Q: A tyrosine on one of the target's helices sits ringed by nanobody side chains. The target is a type II toxin-antitoxin system RelE/ParE family toxin from Methanomicrobiales.

Target sequence: MGLYEILVKAGAEKDITRLPYDVVPRILKKIEALSETPIPHGARKVSGTESLYRIRAGDYRIIYEVSHERRQITIVYVRHRHSAYRRL

Starting nanobody: QVQLQESGGGLVQAGGSLRLSCAASGYGFSTYNYAWYRQAPGKEREFVAAIESNGILKYADSVKGRFTISRDNAKNTVYLQMNSLKPEDTAVYYCAALYFAGGRIGYYWGQGTQVTVSS

Predicted starting complex, target first:
């Protein structure tokens, strides 16, 4: 019933501090919405994992882990969809 | 948590100047990054300027050379000095506080102050 807790790994924190300021509010709003809907429409499971998902926010992808047991969302990466690491 | 209140907006002729203030209350004033955004009617909100907790300054290309962001830690206040104003600068200006601490992220918005630049 309650909201999921949002945590941010150091890598994601670094990713967010590097974002253009124009996109920061949209990214943060998308992350905050995960507390109510951990697997929103359009979320894609990351292949080869049991608990990693990705969602889009404009030109960026947010990679996160869901723990239903702990009721936690952990933000792992926030990356531009055209980055060299596109397989995530 | 932090609360933000903007002031200093108003009507000004093109070519004129205004100074906006963003008074912050709450914990951790010096640890946040602060930014100004603006939104004209019928348009998306856009970035104007930022001052980061480490002192780094950022500006949108459209305001470089005309606007200066600064802060006064003693007054817990962030400023936007706007010179050489143009009609296209007309918008509601919002102050935002952005933080990343203890594995948490968030941002806080003020209510906005109207700036109107007449030709």

How do they meet?

A: Structures and binding effects alike are predicted from modelled interfaces, not measured. Numbering is sequential along each chain; residues named here up to 32 are the target's, and those from 33 onward the binder's.

That tyrosine, Tyr21, lies against binder Tyr37, Phe47, Ala50, Glu52, Lys58 and Leu98. The binder's CDR3 loop covers a neighbouring hydrophobic patch and reaches a target strand. Each mutant is compared with the reference, the best design so far.

Q: What does R104W/G106W do in CDR3?

A: Computed binding goes down. Arg104 forms a salt bridge with target Glu5, whereas tryptophan only rests against Glu5 and Leu7. Position 106 has no steady partner before or after. Losing the charge pair may be the cost, but neither edit is isolated.

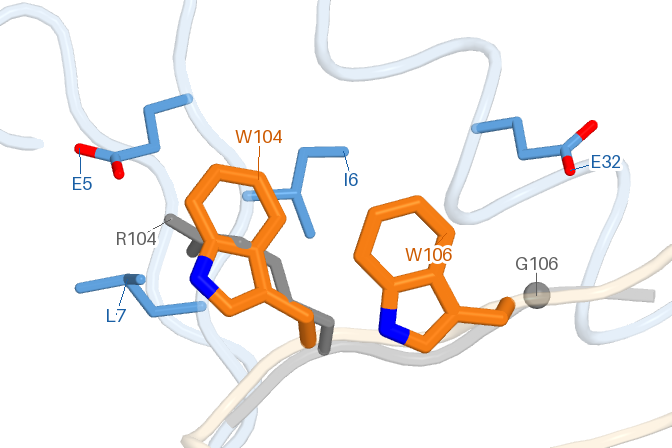
R104W/G106W near target Glu5, Ile6, Leu7 and Glu32, with old side chains gray, new ones orange and target residues blue. Throughout, dashed lines are the polar contacts of just the one model drawn; the text follows the consensus of the predictions, so the two can differ.

Q: And A50I, in CDR2?

A: It takes computed binding down. Isoleucine meets target Tyr21 as alanine does, but binder Leu98 loses its contact with that ring. A larger, branched side chain probably crowds the pocket.

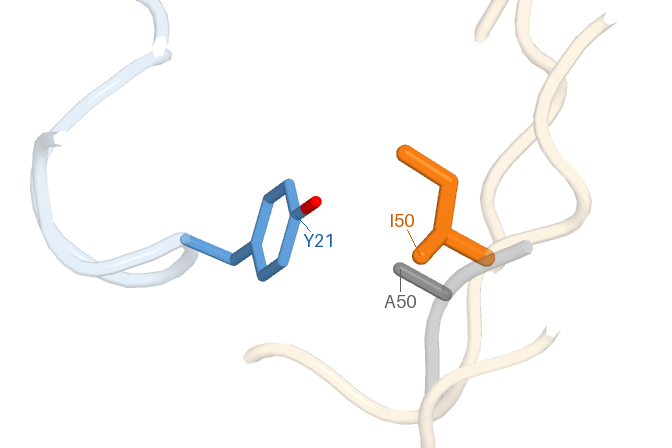
A50I beside target Tyr21.

Q: How does the CDR3 mutant F100V/G103M/I105E fare?

A: Its computed binding goes down. In the reference, Phe100 covers target Glu13, Ile16 and Thr17, Gly103 makes a backbone hydrogen bond with Val8, and Ile105 nestles among Val8, Ile16, Leu28 and Ile31. The pose shifts, and the replacements only graze the target. A smaller side chain and an added charge plausibly suit this greasy patch poorly.

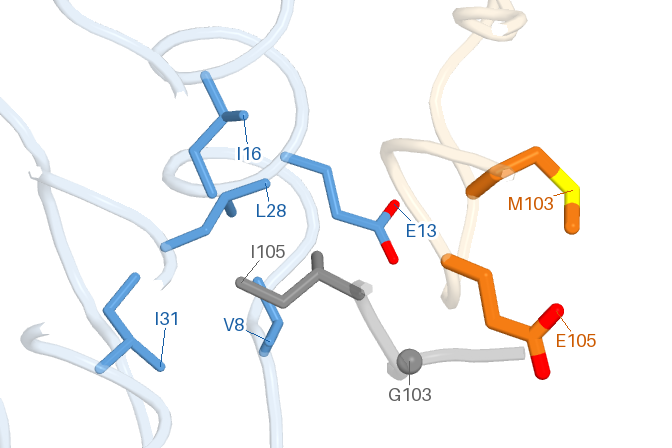
I105E and G103M with target Val8, Glu13, Ile16, Leu28 and Ile31.

Q: What about A35L/E52N, in CDR1 and CDR2?

A: Computed binding goes down sharply. Leu35 makes fuller contact with target Tyr21 than alanine does, but Asn52 loses glutamate's hydrogen bond and barely reaches the ring. Binder Leu98 also leaves Tyr21, and Ile105 leaves Ile31. Crowding, the missing bond or both could be responsible.

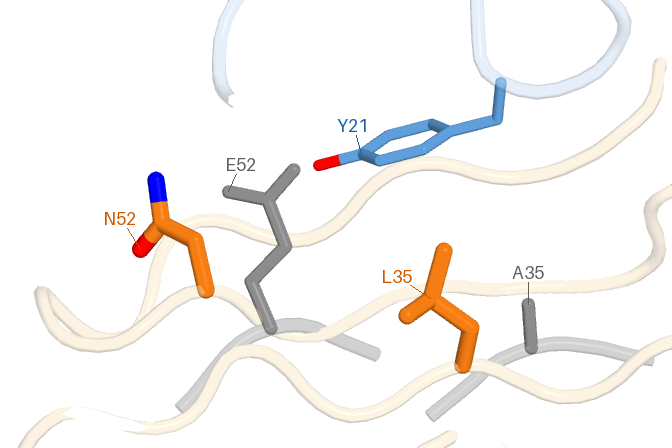
E52N and A35L around target Tyr21.

Q: What happens with G103I alone?

A: Computed binding goes down here. Isoleucine leans on target Leu7, but the backbone bond to Val8 disappears. Binder Tyr107 gains Val24 while Leu98 loses Tyr21. Glycine's flexibility may help the loop pair with the target strand.

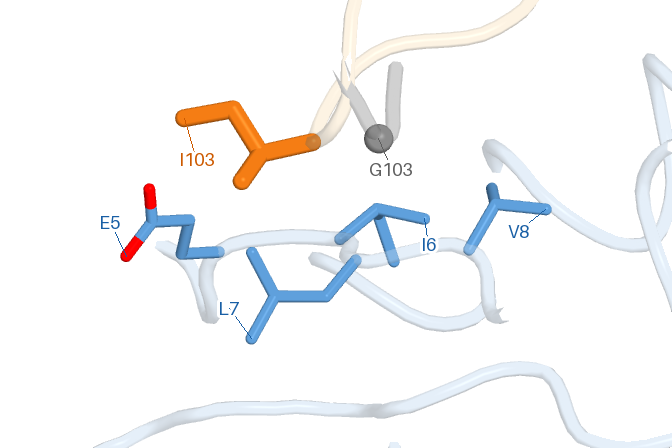
G103I beside target Glu5, Ile6, Leu7 and Val8.

Q: And A50T/K58I/F100G?

A: Computed binding goes far down. The edits alter Ala50 and Lys58, which flank target Tyr21, and remove the ring covering Glu13, Ile16 and Thr17. The mutant cannot be placed reliably on the target, so there are no new contacts to interpret.

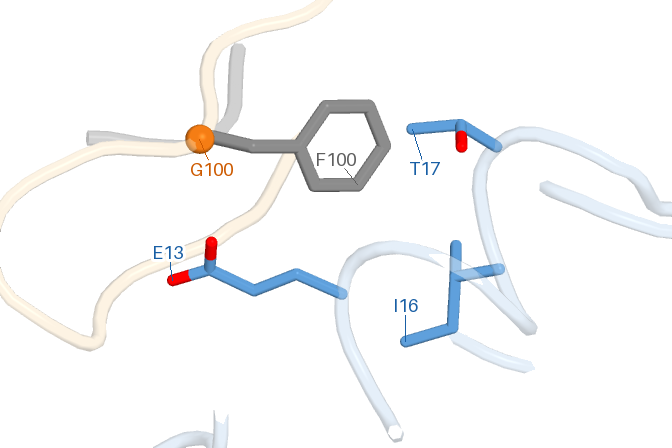
F100G with target Glu13, Ile16 and Thr17.

Q: What comes of L98Y/R104M in CDR3?

A: The pair brings computed binding down. Position 98 trades target Tyr21 for Leu28, and methionine merely brushes the strand where arginine pairs with Glu5. As with tryptophan at 104, the missing positive charge may matter, though a second edit again clouds the cause.

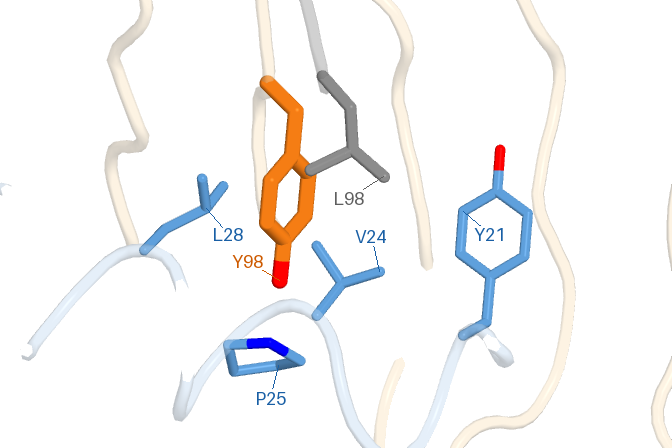
L98Y among target Tyr21, Val24, Pro25 and Leu28.

Q: How about Y99N/Y107V, in the same loop?

A: Computed binding goes up, and this mutant becomes the reference. Asn99 skims target Leu28, where tyrosine has no steady contact, and position 107 moves from Leu28 to Pro25. Binder Asn33 gains a hydrogen bond to Tyr21, Leu98 reaches Leu28, and Phe100 reaches Val24. This repacking seems to outweigh the loss of Gly103's backbone bond and Arg104's salt bridge, but neither edit can be credited alone.

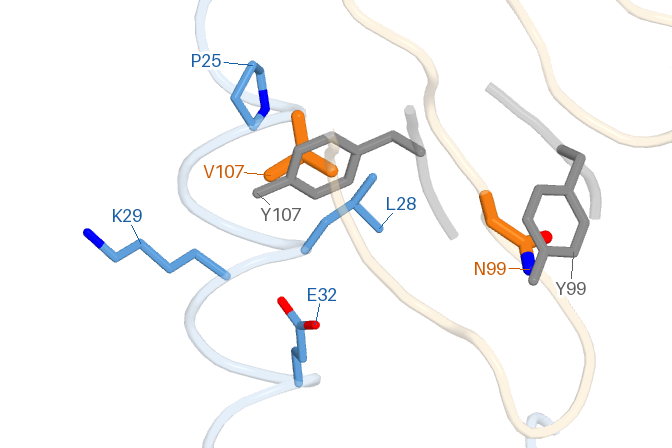
Y107V and Y99N near target Pro25, Leu28, Lys29 and Glu32.

Q: What does A101L do on that background?

A: Computed binding stays about level, so the reference stands. Alanine sits against target Glu13, while leucine only grazes Glu13 and Thr17. The backbones of binder Gly102 and Gly103 gain hydrogen bonds to Glu13, perhaps compensating.

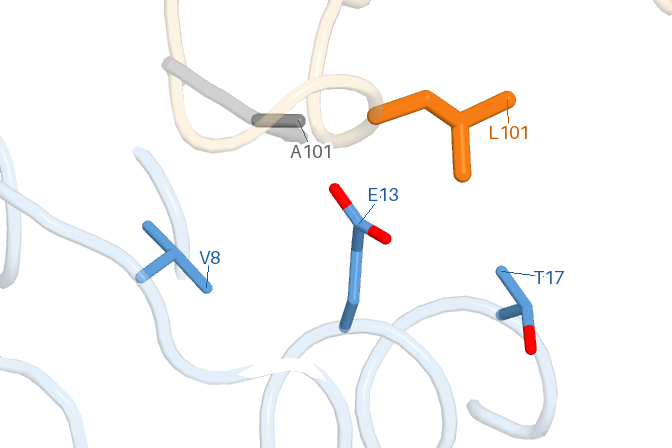
A101L near target Val8, Glu13 and Thr17.

Q: And I105Y?

A: There is little change in computed binding, and isoleucine stays. Tyrosine keeps its contacts with target Ile6, Val8 and Ile31, adding hydrogen bonds to Glu32 and the Leu28 backbone. Binder Glu44 gains a salt bridge with Arg26, but Asn33 and Phe47 lose hydrogen bonds to Tyr21 and Asp22, respectively. The patch apparently accepts a ring, with gains and losses cancelling.

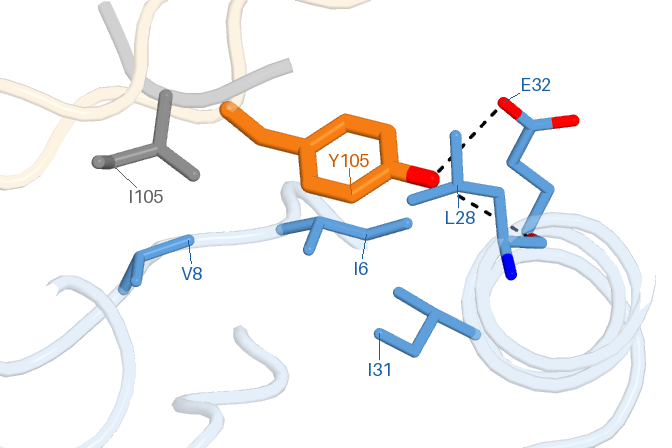
I105Y with target Ile6, Val8, Leu28, Ile31 and Glu32, the old binder laid onto the new pose.

Q: What does G106N do by itself?

A: It sends computed binding down. Glycine lightly touches target Leu28 and Glu32; asparagine has no steady partner. Gly103's backbone bond returns, but binder Leu98 loses Tyr21 and Leu28, and Asn33 loses its hydrogen bond. The edit may act through the loop's shape.

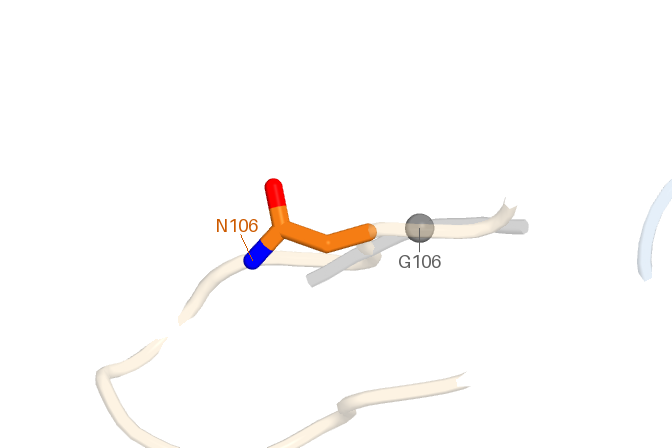
G106N, with the old binder laid onto the new pose and no target residue close enough to draw.

Q: How does A101Y compare?

A: Computed binding is about unchanged, and the edit is not kept. Contact moves from target Glu13 to Thr17. Binder Gly102 and Val107 gain backbone hydrogen bonds, while Phe100 loses Val24. Together with the leucine mutant, this suggests position 101 tolerates bulk without profiting from it.

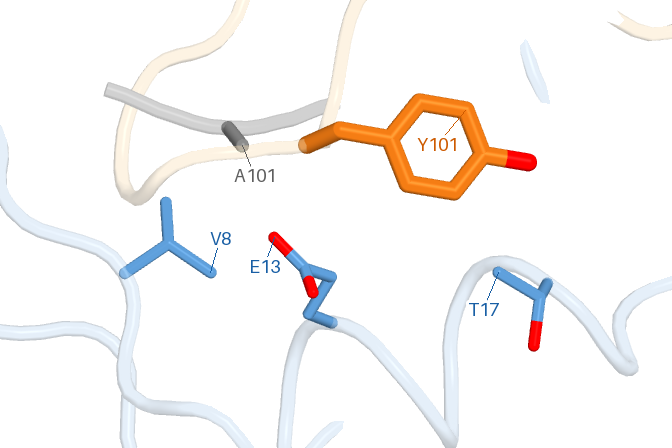
A101Y near target Val8, Glu13 and Thr17.

Q: What about I105L/G106Y?

A: With these, computed binding goes down. Isoleucine's close fit against target Ile6, Val8 and Ile31 gives way to glancing contacts, and Tyr106 finds no steady partner. Gly103 and Arg104 regain their bonds to the strand, but binder Asn33, Glu52 and Leu98 lose interactions with Tyr21. Leucine's different branching may fit less well, though the edits are not separated.

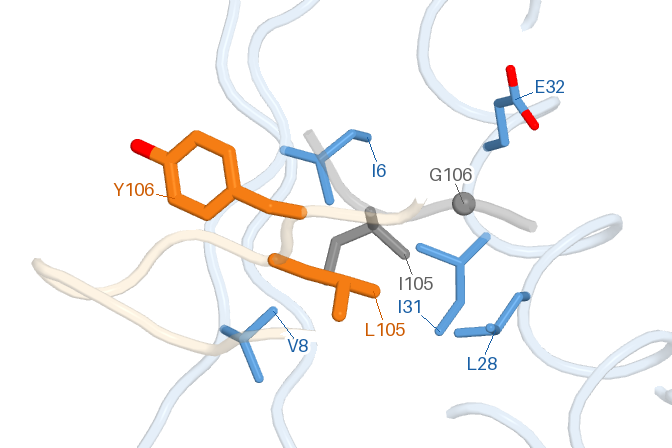
I105L/G106Y with target Ile6, Val8, Leu28, Ile31 and Glu32.

Q: And L98D?

A: Computed binding goes down steeply. Leucine lies against target Tyr21, Val24 and Leu28, and aspartate holds none of them. Binder Asn33, Glu52 and Phe100 lose contacts too. A short, charged side chain is costly to strip of water, which probably makes it a poor match for this nonpolar surface.

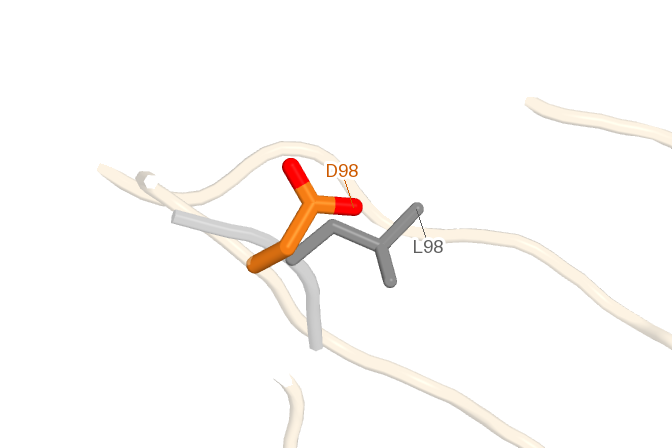
L98D, with the old binder laid onto the new pose and no target residue close enough to draw.

Q: What follows from E52D/A101P/G106Y?

A: Computed binding holds roughly steady, leaving the reference in place. The pose shifts, and no new residue keeps a steady contact, so Glu52's hydrogen bond to target Tyr21 and Ala101's contact with Glu13 vanish. Binder Phe100 picks up Glu13, and Gly103 and Arg104 rejoin the strand, possibly offsetting this. The Glu52 bond appears dispensable in this setting.

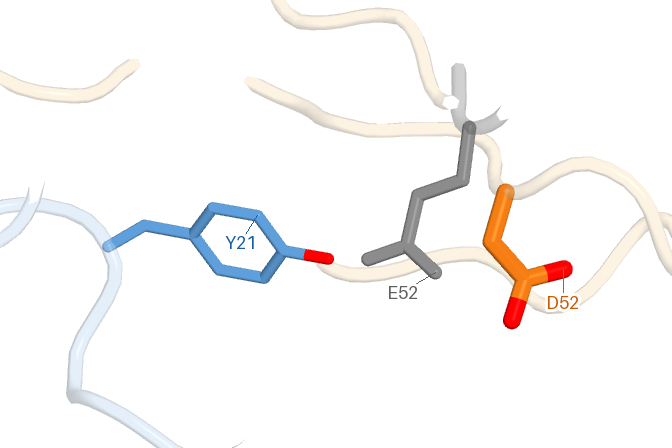
E52D beside target Tyr21.

Q: How does Y34F/I56S/G106N fare, with an edit in each CDR?

A: Computed binding goes up, making this the new reference. Positions 34 and 56 have no steady target contact before or after, and 106 loses its light touch on Leu28 and Glu32. In a shifted pose, binder Phe100 gains Glu13, Gly103 bonds to Val8 and Arg104 pairs with Glu5, while Asn33, Glu52 and Leu98 lose interactions with Tyr21. The previous mutant makes similar trades without benefit, so contacts do not explain the rise. G106N alone is unfavourable, which points to its companions or the combination.

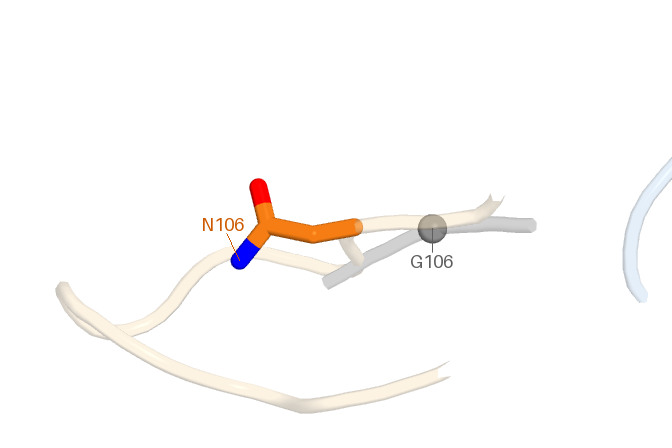
G106N, with the old binder overlaid on the new pose and no target residue near enough to show.

Q: What does V107Y do, restoring the starting residue?

A: It moves computed binding up, and the mutant becomes the reference. Valine here contacts target Leu28, whereas tyrosine spans Pro25 and Leu28. Binder Leu98 and Ile105 also close onto Leu28, so the broad ring seems to complete a hydrophobic cluster. The earlier gain from Y99N/Y107V may therefore owe more to Y99N, although the backgrounds differ.

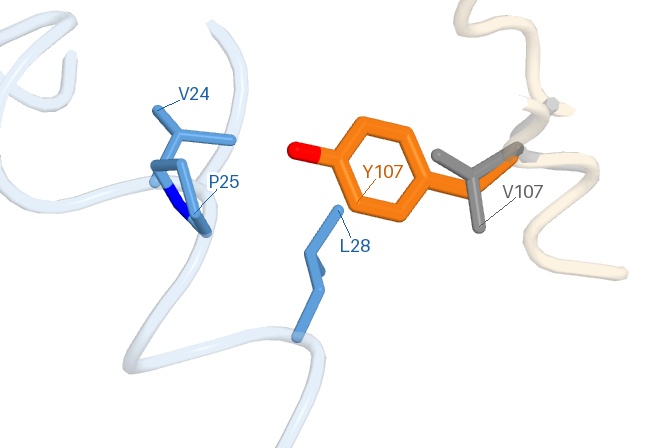
V107Y against target Val24, Pro25 and Leu28.

Q: And N33I/F100N, in CDR1 and CDR3?

A: Computed binding goes down by a wide margin. Ile33 presses on target Tyr21, which asparagine only brushes, while binder Ala35 loses that contact. Asn100 hydrogen-bonds to Glu13 but gives up phenylalanine's contact with Ile16, and Ile105 and Tyr107 lose Ile31 and Pro25, respectively. Removing the ring is a plausible cause: every mutant replacing Phe100 fares worse, though always alongside other edits.

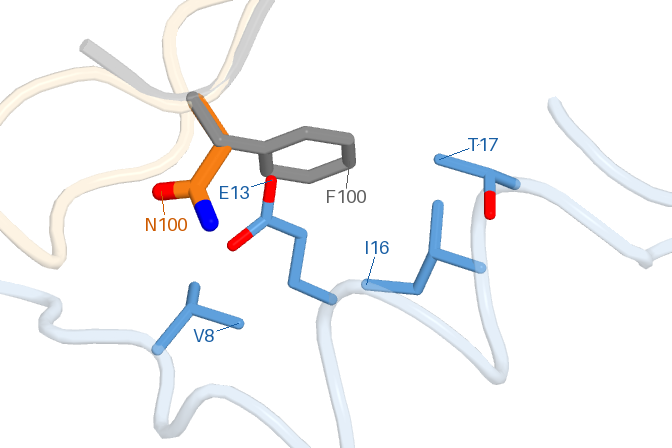
F100N with target Val8, Glu13, Ile16 and Thr17.

Q: Which design ranks highest overall?

A: The one carrying Y34F/I56S/Y99N/G106N, with tyrosine back at 107. Its computed binding is far up on the start, and its interface is predicted with confidence.

Its sequence: QVQLQESGGGLVQAGGSLRLSCAASGYGFSTYNFAWYRQAPGKEREFVAAIESNGSLKYADSVKGRFTISRDNAKNTVYLQMNSLKPEDTAVYYCAALNFAGGRINYYWGQGTQVTVSS

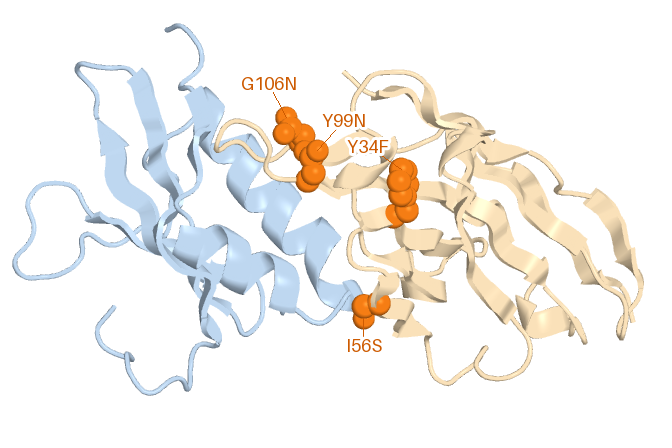
The final complex, with the target pale blue, the binder pale orange and side chains that differ from the start as orange spheres.

Q: What does this target want from a binder?

A: The predictions favor a pocket around target Tyr21, with small Ala35 and Ala50 leaving room, Glu52 and Lys58 alongside, and aromatic Tyr37 and Phe47 extending to Pro25 and Asp22.

They also favor hydrophobic cover from CDR3: leucine at 98, phenylalanine at 100, isoleucine or tyrosine at 105, and tyrosine at 107, joined at target Pro25 by framework Trp109. At the strand, the top design uses Gly103 for backbone pairing with Val8 and a positive Arg104 opposite Glu5.

The predictions argue against bulk at 50 or 103 and a negative charge at 98. Less certainly, because edits come together, they disfavor bulk at 35, a negative charge at 105 and a small residue at 100. The retained edits all lie outside the main contacts, suggesting that the setting around these anchors matters too.